# A nanobody interface with a Flavobacterium DUF6265 protein

The target is a DUF6265 domain-containing protein from Flavobacterium, possibly a single domain of it: MKSHKLPLVIALVLACLASCKNNSSEKKFDKLEKLNWLVGNWEQKLPDGTLKETWTKQNDSTFSGDSYFITPKDTVHFESIKLTQRAEELTYNATVVGQNNDEPVQFKLTSDADNTFAFENPAHDYPQKITYKKINGTSLVATISGKQQGKPTSESYAMTKK

The starting nanobody, numbered sequentially rather than by an antibody scheme, is: QVQLVESGGGLVQAGGSLRLSCGASGTTRDFFIMGWYRQASGKQRELVASILLSGAANYADSVKGRFTISRDNAKNTVYLQMNSLKPEDTAVYYCKAFYATTGLPVAYWGQGTQVTVSS

The predicted pose of the binder on its target:
């Protein structure tokens, strides 16, 4: 009795391997996928509290960011962010609590070279540029910059992943 | 342009009191945290007290029970009531405020006001 059914099992395994390679979604959100390292919890300790920024993958086309300032007595949620890719465009859509009627301000990706992701909105009053630079797997520098009343201005925060 | 202007510093004898004020101009927006730092000659700037928009306050251990921070949100003003002053409280006192802007908060600093406590 008998082992005569072995050829059928081999053919089935080969068909399964062939179908597993046919994933058509591989490059659909390639600009956002370069930022997969951003997902997680980031913080910088300051004398008056901790700046925290949390990033989660909402779906394949969108990451959600949230910014907090944390003290021993209270936590302030001051900003929500959506990083969204549509076609070849990646946008940084930020809502600051109590500003712009709680509506988002959109910045567009203009550069992703050298682990540095720059988002710009030249029409915004300040900042006109937001940059996230990956230093390594657990360190980033986030920068806002632009002109305030014609004067170049920049602010940076060095954050560590927790 | 946002400016923070401190007032109320001066010379006082040990055991005395002073009240510092810091007013913001150039904006009607709320700062989510305001506070006071101090820097004695030859030392690093240190946190004295901070206060959230909610009114929740934090103090350095060296000033607990002697100093009280408060804020008037309608005036964008923060106050530091300093009681039972000691010579070691002598420093330049700086106002700091955090303002949320798109992407990251921005810290604003005042120019400082001198507090001198004589023995």
């Amino acid at each position: 009795m008998k082992s005569h059914k072995l050829p059928l099992v081999i053919a089935l395994v080969l068909a399964c391997l062939a179908s597993c390679k046919n994933n058509s979604s591989e490059k659909k959100f390639d600009k956002l996928e370069k930022l997969n390292w951003l997902v997680g919890n980031w913080e910088q300790k300051l004398p008056d509290g901790t700046l925290k920024e949390t990033w989660t993958k909402q779906n394949d086309s969108t990451f959600s960011g949230d910014s907090y300032f944390i003290t021993p007595k209270d936590t302030v949620h001051f900003e929500s962010i959506k990083l969204t890719q549509r076609a070849e465009e990646l946008t940084y859509n930020a809502t600051v609590v109590g500003q712009n009627n709680d509506e988002p301000v959109q910045f567009k990706l203009t550069s992703d070279a050298d682990n540095t992701f720059a988002f710009e909105n030249p029409a915004h009053d300040y900042p006109q540029k937001i940059t996230y630079k990956k230093i390594n797997g657990t360190s980033l520098v986030a920068t806002i910059s632009g002109k305030q009343q014609g004067k170049p201005t920049s602010e940076s925060y060095a954050m560590t992943k927790k | 342009q946002v400016q923070l202007v401190e007032s109320g510093g001066g010379l006082v004898q040990a055991g005395g009191s002073l009240r510092l004020s810091c007013g913001a101009s150039g904006t009607t927006r709320d700062f989510f945290i305001m506070g006071w730092y101090r820097q004695a000659s030859g030392k690093q700037r240190e946190l004295v007290a901070s206060i959230l928009l909610s009114g929740a306050a934090n103090y350095a251990d060296s000033v607990k029970g002697r100093f009280t921070i408060s804020r008037d949100n309608a005036k964008n003003t923060v106050y530091l009531q300093m009681n039972s002053l000691k010579p070691e409280d002598t420093a330049v006192y700086y106002c700091k405020a955090f303002y949320a802007t798109t992407g990251l908060p921005v810290a604003y600093w005042g120019q400082g006001t001198q507090v001198t406590v004589s023995s």

Every structure described here, and every gain, loss or lack of change, is a computed estimate rather than a measurement.

## The CDR loops and the target's strands

The first variant changes proline 105 to methionine in the binder's CDR3. The proline lies against target Leu51, Phe78 and Tyr157, with a backbone hydrogen bond to Tyr157. The modelled interaction gets weaker. Methionine keeps that bond but trades Phe78 for Phe69, which binder Phe98 stops touching. The longer, flexible chain may crowd its neighbour and brace the loop less well.

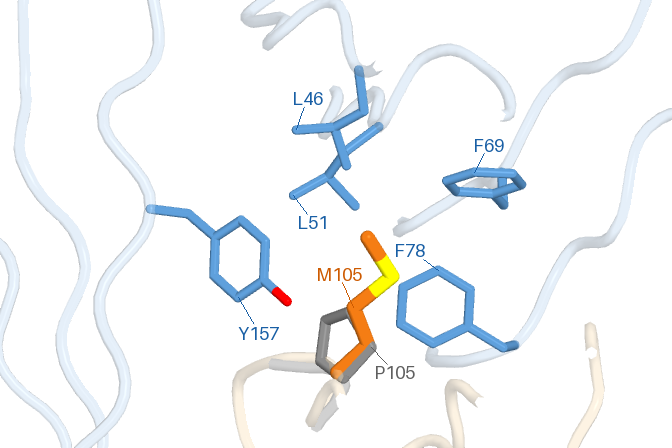
Proline 105 to methionine near target Leu51, Phe69, Phe78 and Tyr157, with the old side chain gray, the new one orange and target residues blue. These views use one predicted model apiece and draw its polar contacts as dashes; a bond that most other predictions lack is treated as absent in the text.

Also in CDR3, phenylalanine 98 to proline replaces a ring resting on target Leu46 and Phe69. This variant is far inferior by the score, and no reliable bound arrangement emerges. Proline probably distorts the backbone while removing a large hydrophobic contact.

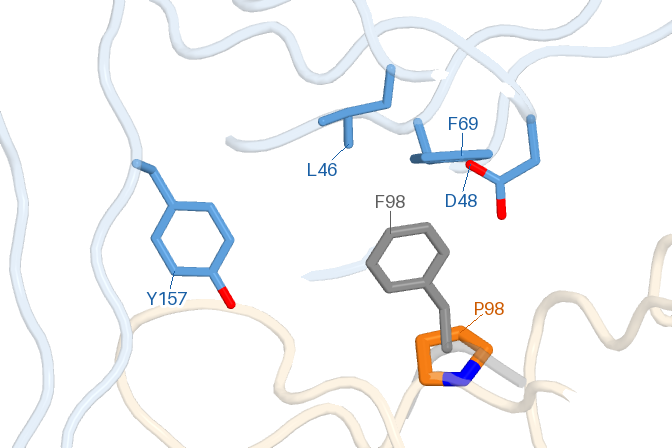
Phenylalanine 98 to proline, with target Leu46 and Phe69.

In CDR2, serine 54 to asparagine alters a residue hydrogen-bonded to target Asp74. The modelled interaction is essentially unchanged. Asparagine bonds to the same aspartate, and the site apparently has room for it.

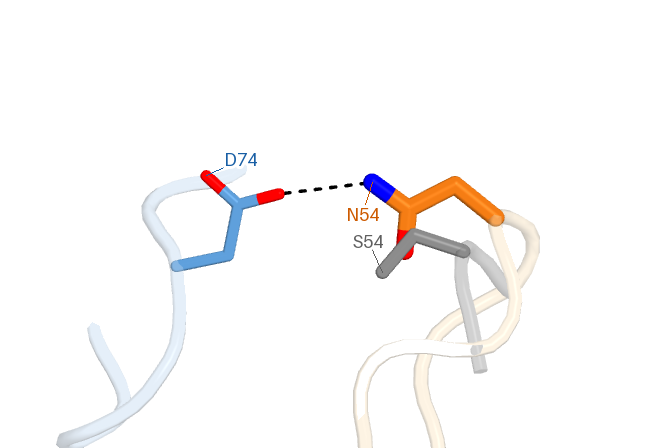
Serine 54 to asparagine beside target Asp74.

Phenylalanine 32 to leucine, in CDR1, removes a ring that touches target Phe69, Val76 and Phe78. The score hardly moves. Leucine retains only Phe78, suggesting that the ring's broader coverage is dispensable.

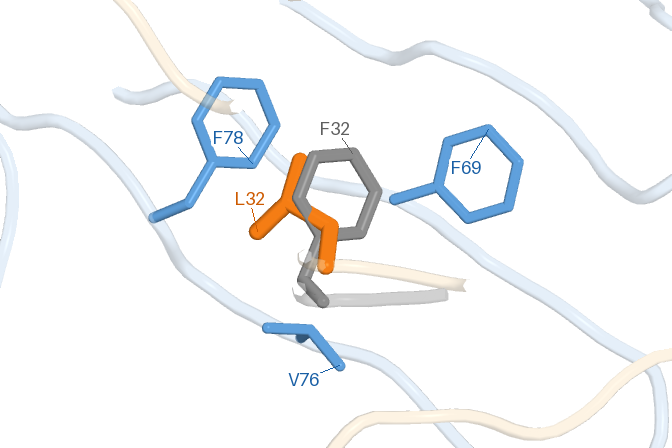
Phenylalanine 32 to leucine, with target Phe69, Val76 and Phe78.

The CDR2 mutation asparagine 58 to serine shortens a side chain lying against target Pro72. Again the modelled interaction holds steady. Serine only grazes Pro72 and Lys73, so close contact with this target loop seems to contribute little.

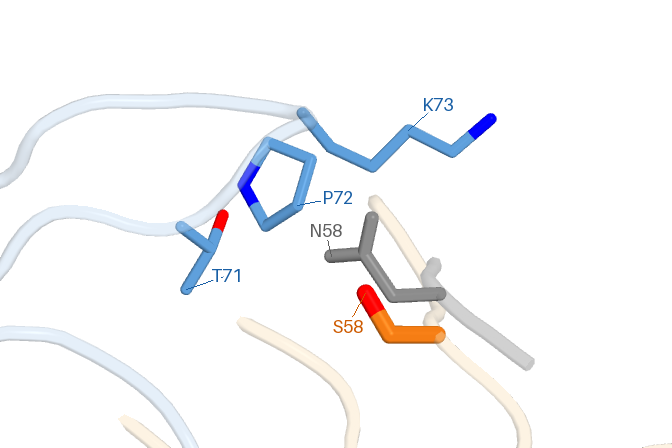
Asparagine 58 to serine near target Thr71, Pro72 and Lys73.

## Around target Phe69 and Asp48

Phenylalanine 98 to leucine returns to the binder ring that meets target Leu46 and Phe69. The modelled interaction gets stronger, and this variant becomes the working design. Leucine gives up Leu46 but keeps Phe69. A smaller hydrophobic group may settle more easily against that aromatic ring, although the contacts alone do not explain the gain.

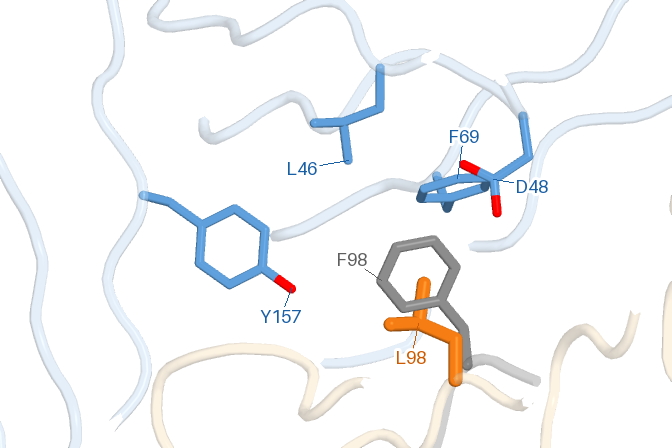
Phenylalanine 98 to leucine, with target Leu46, Phe69 and Tyr157.

Leucine 98 to valine trims the new partner of target Phe69 by one carbon. The result is far inferior to the working design by the score. Valine makes no lasting contact with the target, and a contact gained between binder Phe32 and target Phe78 does not compensate. Valine is probably too short to reach Phe69.

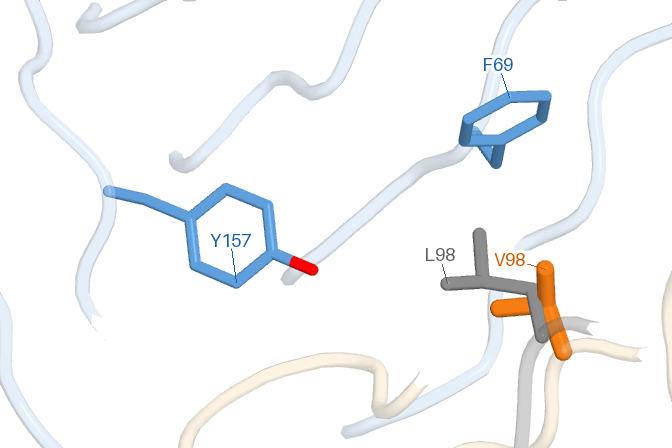
Leucine 98 to valine near target Phe69 and Tyr157.

In CDR2, serine 50 to glutamate puts a negative charge where the serine just brushes target Asp48. The modelled interaction becomes much weaker. Glutamate only skims Asp48 and Thr71, while in the binder's framework Tyr37 loses target Pro47, and Leu47 loses both Pro47 and Asp48. Repulsion between the two carboxylates plausibly pushes this target loop away.

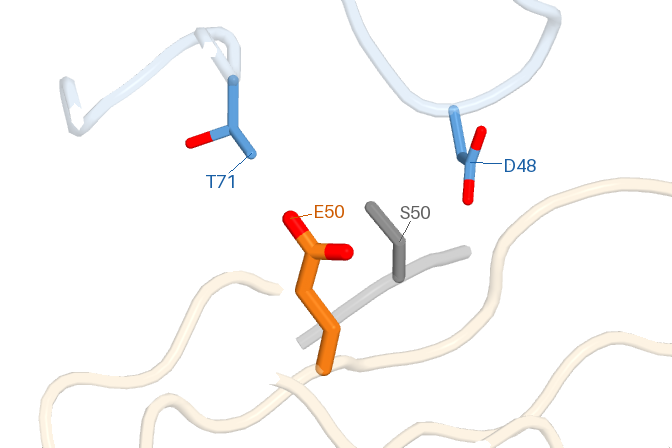
Serine 50 to glutamate, with target Asp48 and Thr71.

Asparagine 58 to tryptophan places a bulky ring at the binder position adjoining target Pro72. By the score, the variant is inferior. Tryptophan lies against target Pro47 and Asp48 and hydrogen-bonds to the Pro47 backbone, and binder Phe32 gains target Phe78. However, binder Tyr37 loses its Pro47 contact and its hydrogen bond to Asp48, and binder Lys96 loses its salt bridge to Asp48. The new contacts appear to displace more valuable ones.

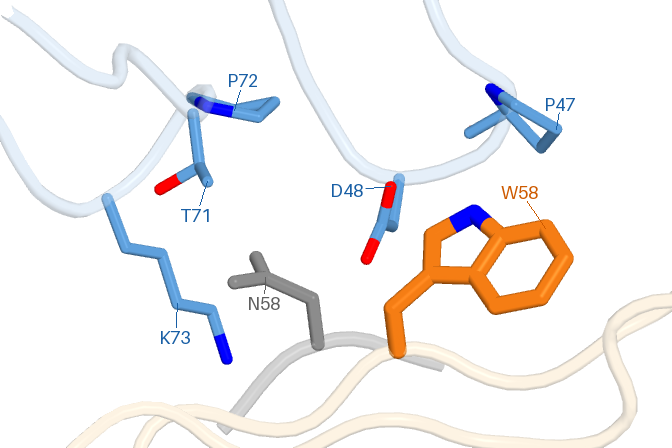
Asparagine 58 to tryptophan, with target Pro47, Asp48 and Pro72.

## Hydrophobic and polar sites across the loops

Proline 105 to glutamate introduces a charge where the binder meets target Leu51, Phe78 and Tyr157. A much weaker modelled interaction follows, and the binder can no longer be placed with confidence. Like methionine, glutamate lacks proline's rigidity, and it probably adds the cost of burying a carboxylate among hydrophobic side chains.

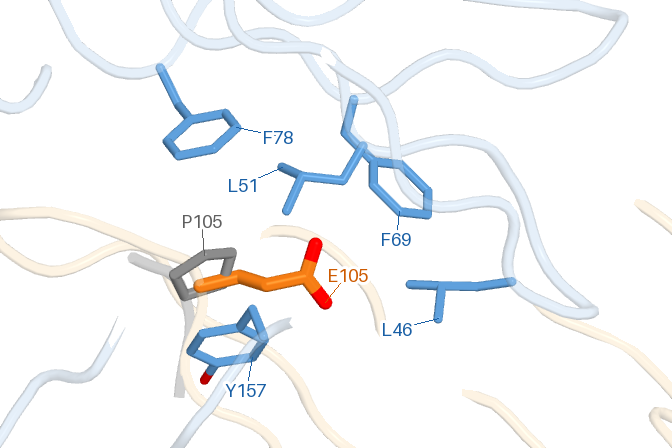
Proline 105 to glutamate near target Leu51, Phe78 and Tyr157.

In CDR1, isoleucine 33 to leucine reshapes a side chain whose only partner in the working design is target Asp48. The variant is superior by the score and is carried forward alongside Leu98. Leu33 keeps Asp48 and also reaches Phe69. The two residues are isomers, so the benefit probably comes from shape, with leucine branching farther from the backbone.

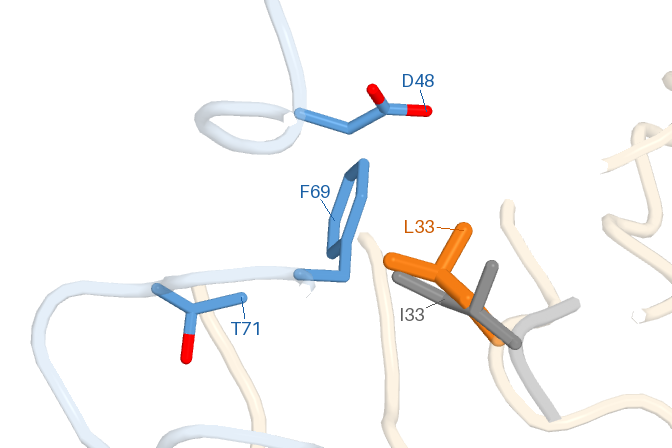
Isoleucine 33 to leucine, with target Asp48, Phe69 and Thr71.

Serine 54 to arginine brings a positive charge to the binder's hydrogen-bond partner for target Asp74. The modelled interaction is neither stronger nor weaker. A salt bridge does form with Asp74, but the cost of ordering and partly desolvating a long charged side chain may cancel its benefit.

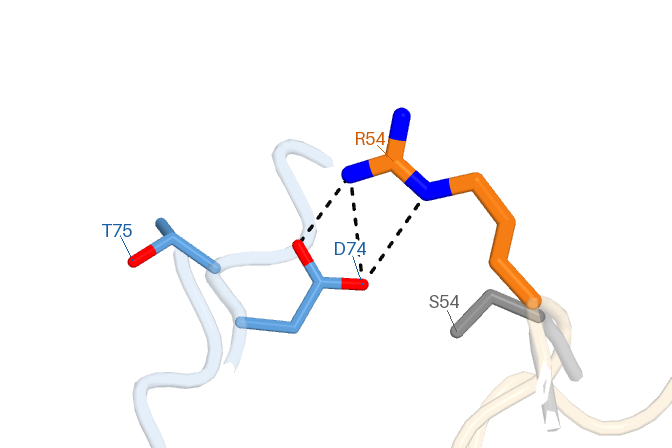
Serine 54 to arginine beside target Asp74 and Thr75.

Arginine 29 to tryptophan changes a CDR1 residue that has no consistent target contact in the working design. The score stays level. Tryptophan finds no steady partner either, which suggests that this position lies outside the effective interface.

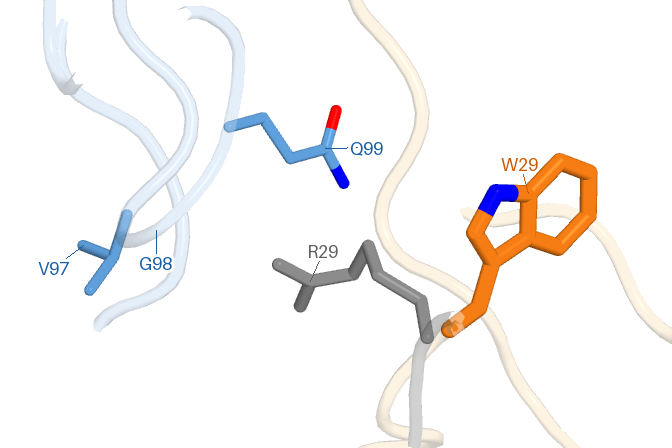
Arginine 29 to tryptophan near target Val97, Gly98 and Gln99.

## CDR3 and the CDR2 edge

Threonine 101 to serine removes a methyl group from a CDR3 residue hydrogen-bonded to the backbone of target Tyr126. The modelled interaction strengthens, and Ser101 joins Leu33 and Leu98 in the working design. The hydrogen bond disappears, leaving only light contact with target Glu79, Val96, Tyr126, Pro127 and Ile144. These contacts do not account for the improvement, though a smaller residue may sit more comfortably in a crowded spot.

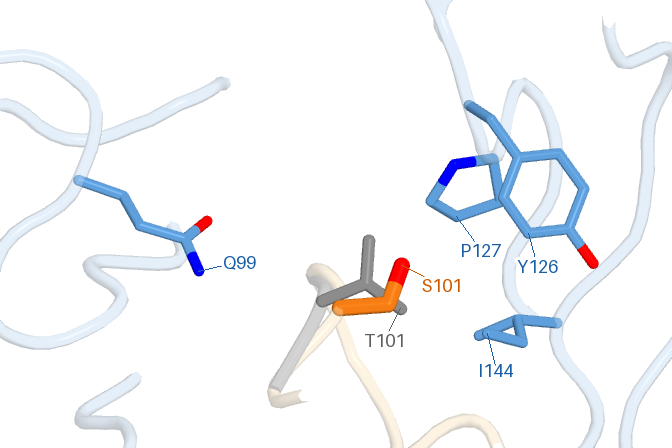
Threonine 101 to serine, with target Tyr126, Pro127 and Ile144.

Next to it, alanine 100 to glycine strips the side chain from a residue that touches target Phe78 and forms a backbone hydrogen bond with Gln99. This variant is inferior by the score. Glycine loses the bond and merely grazes Phe78 and Val96, although binder Phe32 gains target Val76 and binder Val106 gains target Glu155. The methyl group probably both fills a small hydrophobic space and steadies the loop.

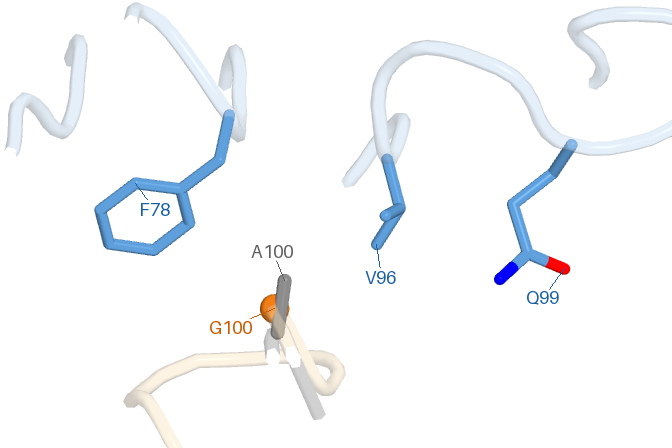
Alanine 100 to glycine, with target Phe78, Val96 and Gln99.

Leucine 98 to isoleucine moves the branch point of the binder side chain facing target Phe69. The modelled interaction weakens. Isoleucine still reaches Phe69, so no lost partner explains the result. Both isoleucine and valine branch next to the backbone, and that shape may suit this site less well than the more distant branching of leucine or phenylalanine.

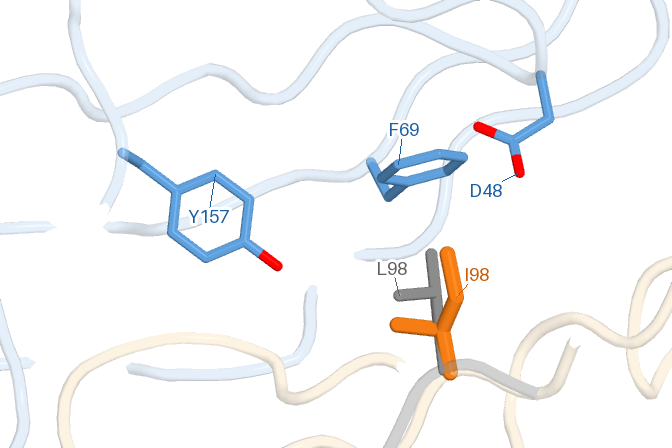
Leucine 98 to isoleucine near target Asp48, Phe69 and Tyr157.

Serine 54 to alanine deletes the binder hydroxyl that bonds to target Asp74. There is no appreciable change in the score. Alanine makes only glancing contact with Asp74, and binder Gln1 picks up target Gln149. With serine, asparagine, arginine and alanine all comparable, a polar link here appears optional.

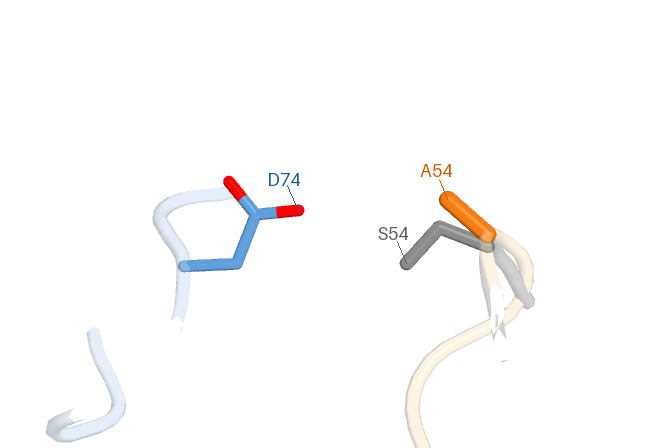
Serine 54 to alanine beside target Asp74.

Leucine 104 to lysine adds a charge to a CDR3 residue lying across target Ala142, Thr143, Ile144 and Tyr157. The modelled interaction gets weaker. Lysine keeps Ile144 and Tyr157 and gains a salt bridge to target Glu53 and a hydrogen bond to target Tyr132. Binder Arg29 also pairs with target Asp125, and binder Val106 touches target Glu155. Yet position 104 loses Ala142 and Thr143, and binder Pro105 no longer rests against Tyr157. The added polar links apparently cannot repay the lost hydrophobic fit.

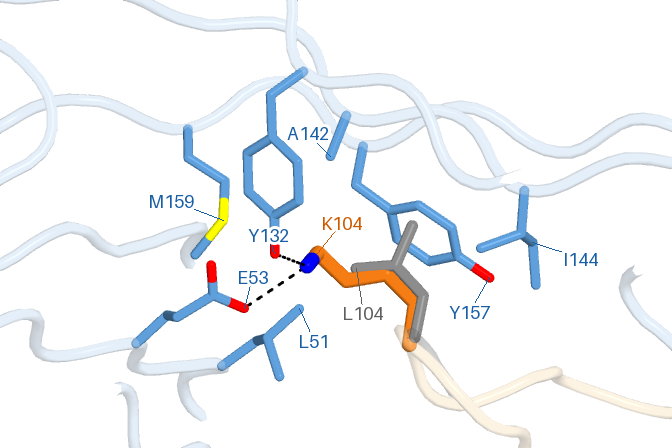
Leucine 104 to lysine, with target Glu53, Tyr132, Ala142, Ile144 and Tyr157.

## The interface as a whole

The best design combines phenylalanine 98 to leucine, isoleucine 33 to leucine and threonine 101 to serine. It is far superior to the starting nanobody by the score, and its interface is predicted with confidence.

Its sequence is: QVQLVESGGGLVQAGGSLRLSCGASGTTRDFFLMGWYRQASGKQRELVASILLSGAANYADSVKGRFTISRDNAKNTVYLQMNSLKPEDTAVYYCKALYASTGLPVAYWGQGTQVTVSS

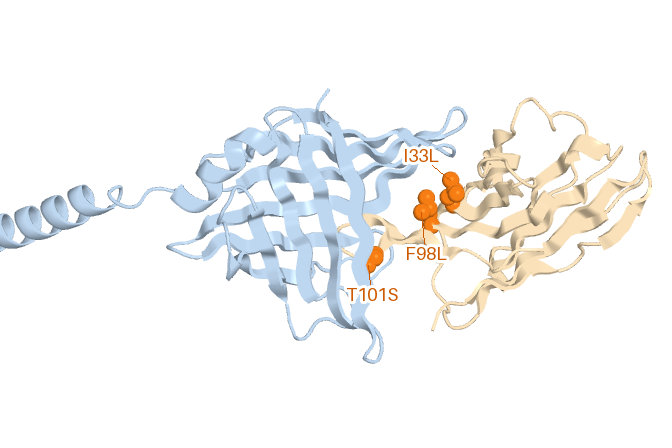
The final complex, with the target pale blue, the binder pale orange and the side chains that differ from the start as orange spheres.

The predictions favor a binder that covers the target's hydrophobic strands with closely fitting, uncharged side chains. Target Phe69 is best met by leucines at binder positions 33 and 98. Binder Ala100 and Pro105 suit the surface around target Phe78, and binder Leu104 suits the patch formed by Ala142, Ile144 and Tyr157. At binder position 101, serine is preferred to threonine. The polar contacts that seem most worth preserving are those from binder Tyr37 and Lys96 to target Asp48, with binder Leu47 resting on the same loop.

Binder positions 29 and 54 tolerate very different side chains, while 32 and 58 accept the smaller residues tried. The predictions argue against charge at 104 or 105, an acid at 50, tryptophan at 58, glycine at 100, methionine at 105, and proline, valine or isoleucine at 98. Across this interface, they favor well-shaped hydrophobic contact and an undisturbed Asp48 loop over additional salt bridges.